Q: What surface of the target does this binder cover?

A: The target is a competence protein from Bacillaceae. The binder, a 72-residue minibinder, lays two helices over a helix near the target's N-terminus and the neighboring loops, strands and helices, a surface that mixes charged and hydrophobic side chains. All structures here are models, and every effect on binding is a computed estimate that no experiment has tested.

Q: The target sequence is: MKRHEVARHVDQFVLSGVAFLPENVPEVGEQLHLLMEDGRVTTLSVHVNRFLRAIAFYFGTDVSALRHRYGPAIGRKQLIPLPFTGDWVMVPLKVRNPIGRQPVYGWFVAQHICRMEPAAPQQTRVELNGKHVVTVLHSFHFCQAQMRHVRLVRDYYAEIHYARRLPLVMEPGIPYDV

The binder's initial parent sequence is: MSESERIEARRREIAELLESVLDAAADQGRDKARVRELMNAARAARFRGDREGLARVAEEARRLLRELERSR

What does Phe47Ser, in the binder's second helix, do?

A: It is predicted to be deleterious. Phe47 rests against the target's loop residues Gly86 and Asp87, whereas the mutant has no reliable bound pose. Serine is probably too small to cover that loop.

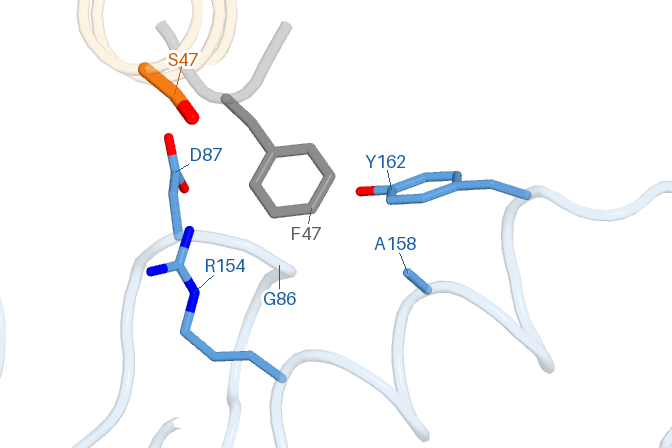
Phe47Ser near target Gly86, Asp87 and Arg154, with the old side chain gray, the new one orange and target residues blue. In every panel, a dashed line is a polar contact in that particular model; the discussion ignores those that don't recur across predictions.

Q: And Arg46Met, next door?

A: This mutant ranks worse. Arg46 forms a salt bridge with target Asp87, and with methionine the binder cannot be placed with confidence, plausibly because the positive charge is gone.

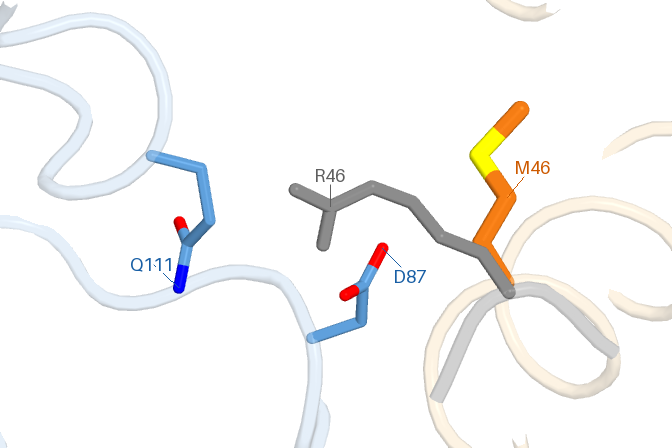
Arg46Met overlaid on the parent's pose, with target Asp87 and Gln111.

Q: How does Arg11His, in the first helix, fare?

A: It underperforms in silico. Binder Arg11 pairs with Glu37 in a target loop. Histidine, shorter and mostly uncharged, is unlikely to keep that salt bridge, and no convincing complex emerges.

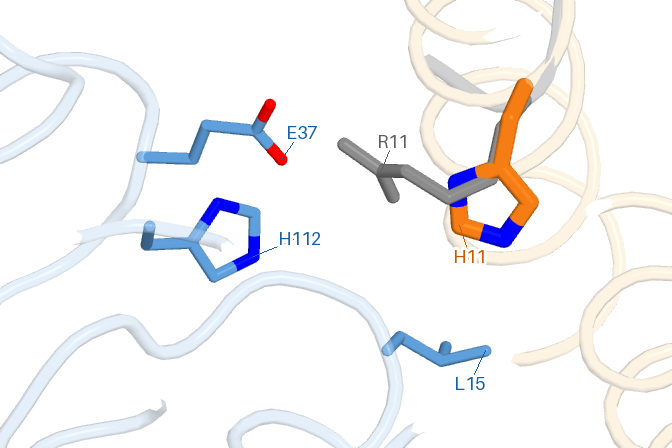
Arg11His overlaid on the parent's pose, with target Leu15, Glu37 and His112.

Q: What about Arg11Lys?

A: It is predicted to be harmful too, and its docking is uncertain. Lysine keeps the charge, so the pairing with target Glu37 may depend on arginine's reach or its broad guanidinium group.

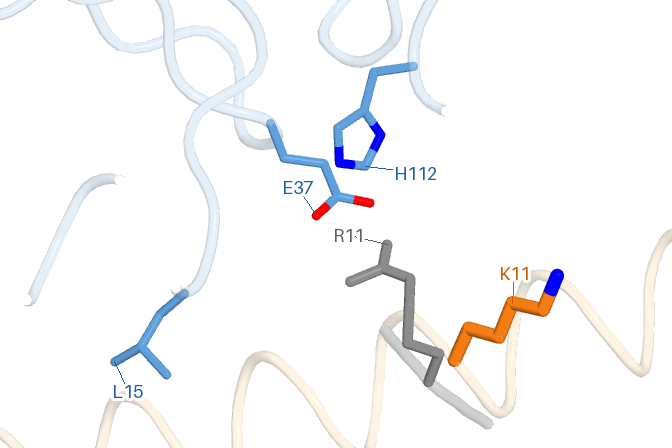
Arg11Lys overlaid on the parent's pose, with target Leu15, Glu37 and His112.

Q: What happens with Ala26Tyr, late in the first helix?

A: It ranks far better and becomes the parent sequence. Alanine has no lasting contact, while tyrosine lies against target Arg8 and Asp11, hydrogen bonding to Asp11 and the backbone of Arg8. Its ring and hydroxyl apparently span a gap that alanine leaves open.

Nearby, binder Asp23 gains a salt bridge to target Arg8, and both Leu22 and Asp23 engage target Gln12. In exchange, the salt bridges from binder Lys32 to target Asp11 and binder Arg46 to target Asp87 disappear, as does Phe47's contact with target Gly86.

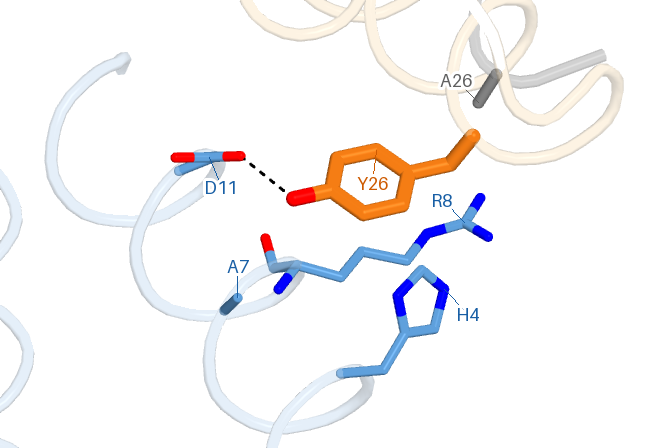
Ala26Tyr with target His4, Ala7, Arg8 and Asp11.

Q: On that parent, what does Arg48Ala in the second helix do?

A: It is predicted to be strongly deleterious, leaving no dependable pose. Arg48 has no stable contact with the target, so the interface does not explain this result.

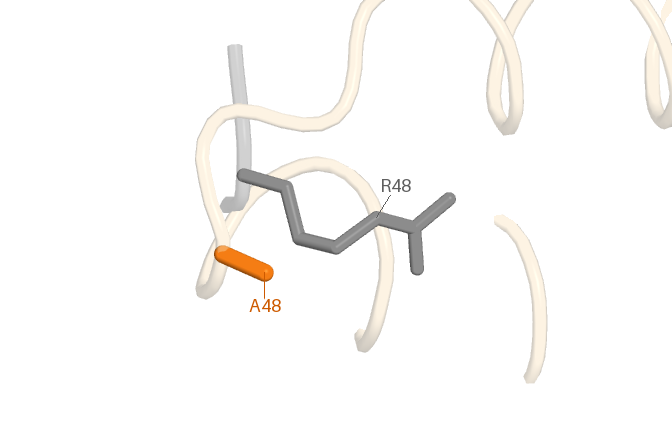
Arg48Ala, with no target residue close enough to draw.

Q: And Arg11Phe?

A: The mutant ranks far worse. Phenylalanine loses the salt bridge to target Glu37 and finds no new partner. The binder shifts, and its Tyr26 and Arg36 no longer pack against target Asp11, suggesting that Arg11 helps hold the whole binder in register.

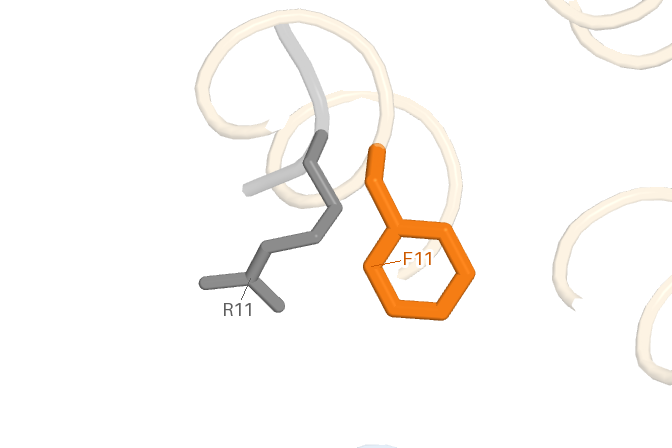
Arg11Phe with the parent overlaid on the mutant's pose and no target residue close enough to draw.

Q: How about Leu18Tyr, midway along the first helix?

A: It underperforms badly in silico. Leu18 makes a hydrophobic contact with target Leu15, and the mutant's placement is unreliable. A larger, more polar ring may fit that spot poorly.

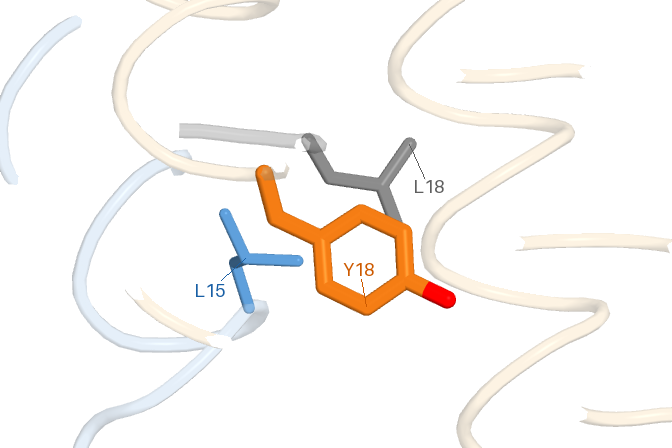
Leu18Tyr with target Leu15.

Q: What comes of Met39Lys, in the second helix?

A: It is predicted to be very harmful. Met39 nestles among target Asp11, Val14, Leu15 and Tyr58, and lysine yields no credible complex. Burying a charge in this largely nonpolar patch probably costs more than nearby Asp11 can repay.

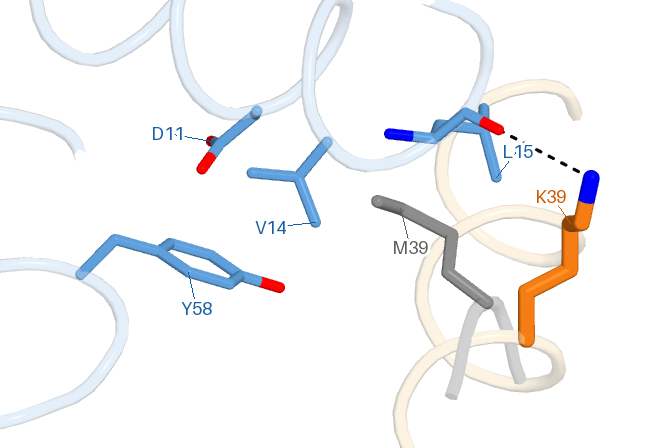
Met39Lys with target Asp11, Val14, Leu15 and Tyr58.

Q: And Lys32Phe, in the loop between the binder's helices?

A: That ranks far worse, with no trustworthy pose. Lys32 has no persistent target contact in this parent, so there is no lost interaction to blame.

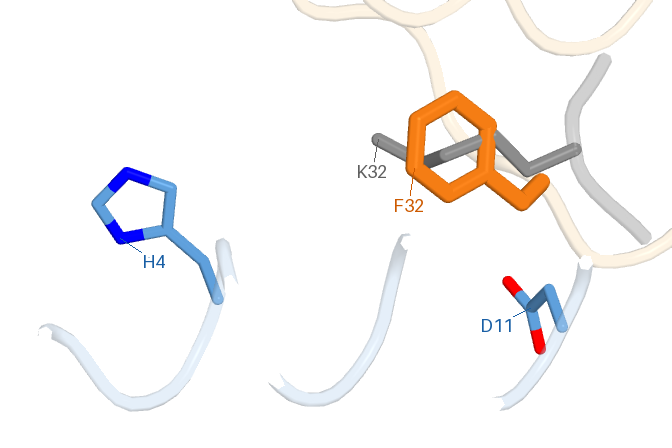
Lys32Phe with target His4 and Asp11.

Q: What about Lys32Tyr?

A: It too is predicted to be strongly deleterious, and the docking is again unresolved. The loop may prefer a flexible, charged residue to either ring, though the contacts cannot establish that.

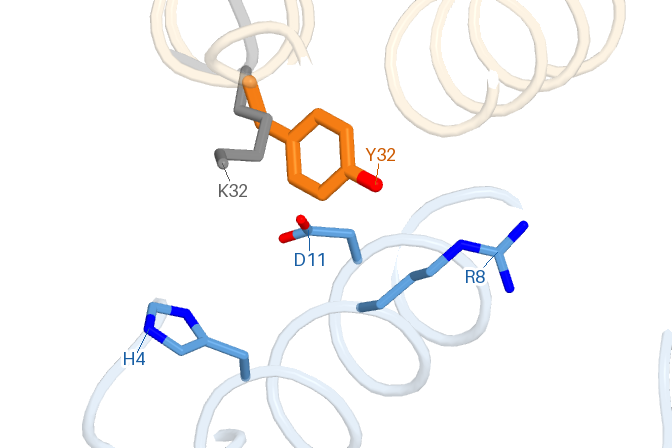
Lys32Tyr with target His4, Arg8 and Asp11.

Q: How does Arg36His, in the second helix, fare?

A: It outperforms the parent in silico and is carried forward alongside Tyr26. Both side chains sit against target Asp11 and Tyr58, but histidine replaces the salt bridge to Asp11 with a hydrogen bond. Binder Arg43 also gains a salt bridge to target Asp87, while Asp23 loses its hydrogen bond to target Gln12. A compact ring may fit better now that Tyr26 also engages Asp11.

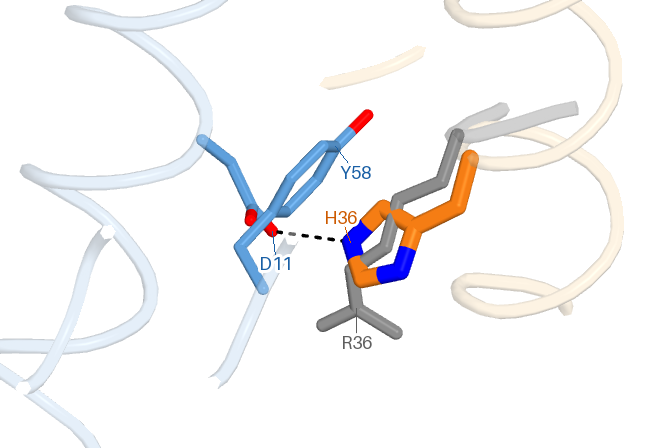
Arg36His with target Asp11 and Tyr58.

Q: What does Leu18Phe do?

A: It ranks far worse. Phenylalanine touches target Leu15 just as leucine does, so the contacts offer no clear cause. Since tyrosine also fares poorly here, aromatic bulk seems a likelier problem than the hydroxyl.

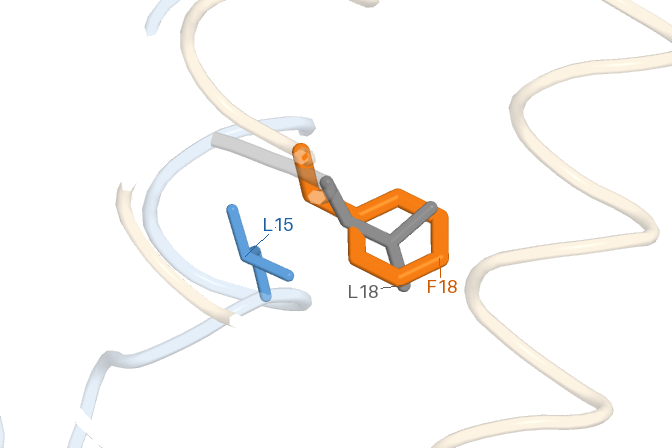
Leu18Phe with target Leu15.

Q: And Arg46Met on the current parent sequence?

A: Here it is predicted to be very harmful. Arg46 now only grazes target Glu37. Methionine holds no contact, and binder Tyr26 loses its hydrogen bond to the backbone of target Arg8. Both results for this mutation suggest that positive charge is useful near the target's acidic loops.

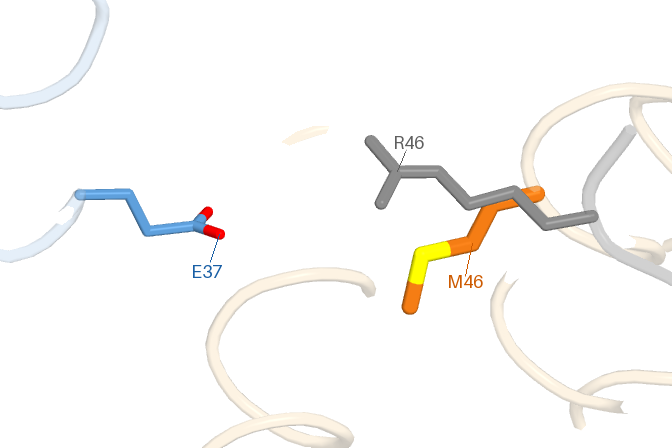
Arg46Met with target Glu37.

Q: What happens with Tyr26Leu?

A: It underperforms by a wide margin in silico. In this parent, Tyr26 leans on target His4, Arg8 and Asp11 and hydrogen bonds to Asp11 and the backbone of Ala7 and Arg8. Leucine has neither the reach nor the hydroxyl, which may be why no well-defined pose remains.

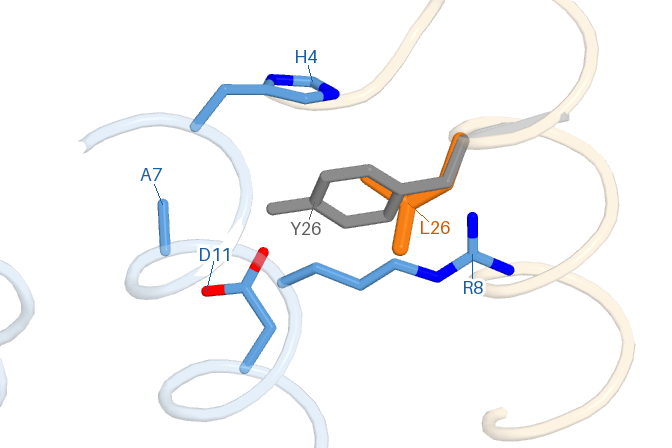
Tyr26Leu overlaid on the parent's pose, with target His4, Ala7, Arg8 and Asp11.

Q: And Val35Ile, in the second helix?

A: It is predicted to be beneficial and joins the parent sequence. Neither side chain keeps contact with the target. Elsewhere, binder Phe47 gains packing against target Arg154, and Leu22 loses its contact with target Gln12. The effect looks indirect, perhaps through the extra carbon adjusting how the binder's helices pack.

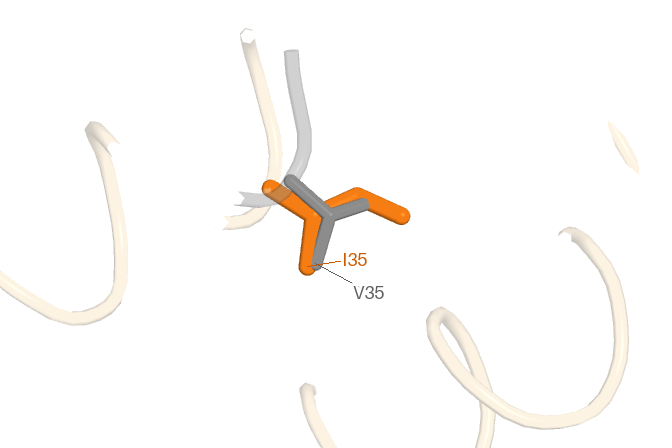
Val35Ile, with no target residue close enough to draw.

Q: Which design ranks best overall?

A: The one combining Ala26Tyr, Arg36His and Val35Ile. It ranks far better than the start, and its interface is modeled with confidence.

Its sequence is: MSESERIEARRREIAELLESVLDAAYDQGRDKARIHELMNAARAARFRGDREGLARVAEEARRLLRELERSR

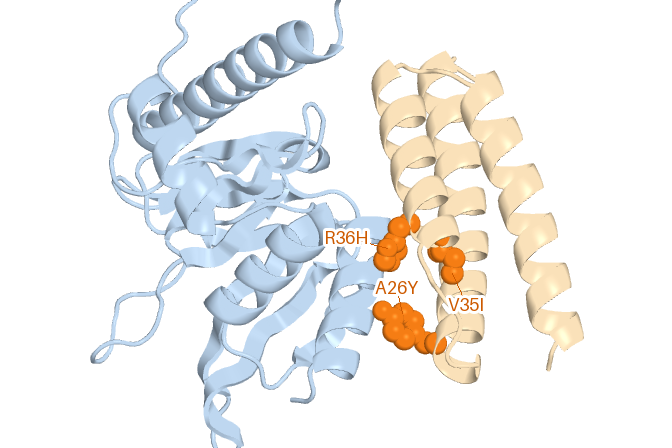
The final complex, with the target pale blue, the binder pale orange and the side chains from Ala26Tyr, Val35Ile and Arg36His as orange spheres.

Q: So what does this target want from a binder?

A: The predictions favor surrounding target Asp11 with rings that both pack and hydrogen bond, namely binder Tyr26 and His36. Beside them, target Leu15 is best met by nonpolar, nonaromatic side chains, as in binder Leu18 and Met39.

Around this center, the models favor complementary charge. In the final design, binder Arg11 and Arg46 pair with target Glu37, and binder Arg43 with target Asp87. Binder Asp23 and Asp27 pair with target Arg8, and binder Glu19 with target Arg40, although no mutant tests those acids or Arg43. Phenylalanine is preferred to serine at binder position 47, over target Asp87, and isoleucine to valine at 35.

On the binder, the predictions argue against replacing Arg11, even with lysine, and against methionine at 46, leucine at 26, lysine at 39 or aromatic rings at 18 and 32. They also disfavor alanine at 48, so a residue without target contacts is not necessarily free to change.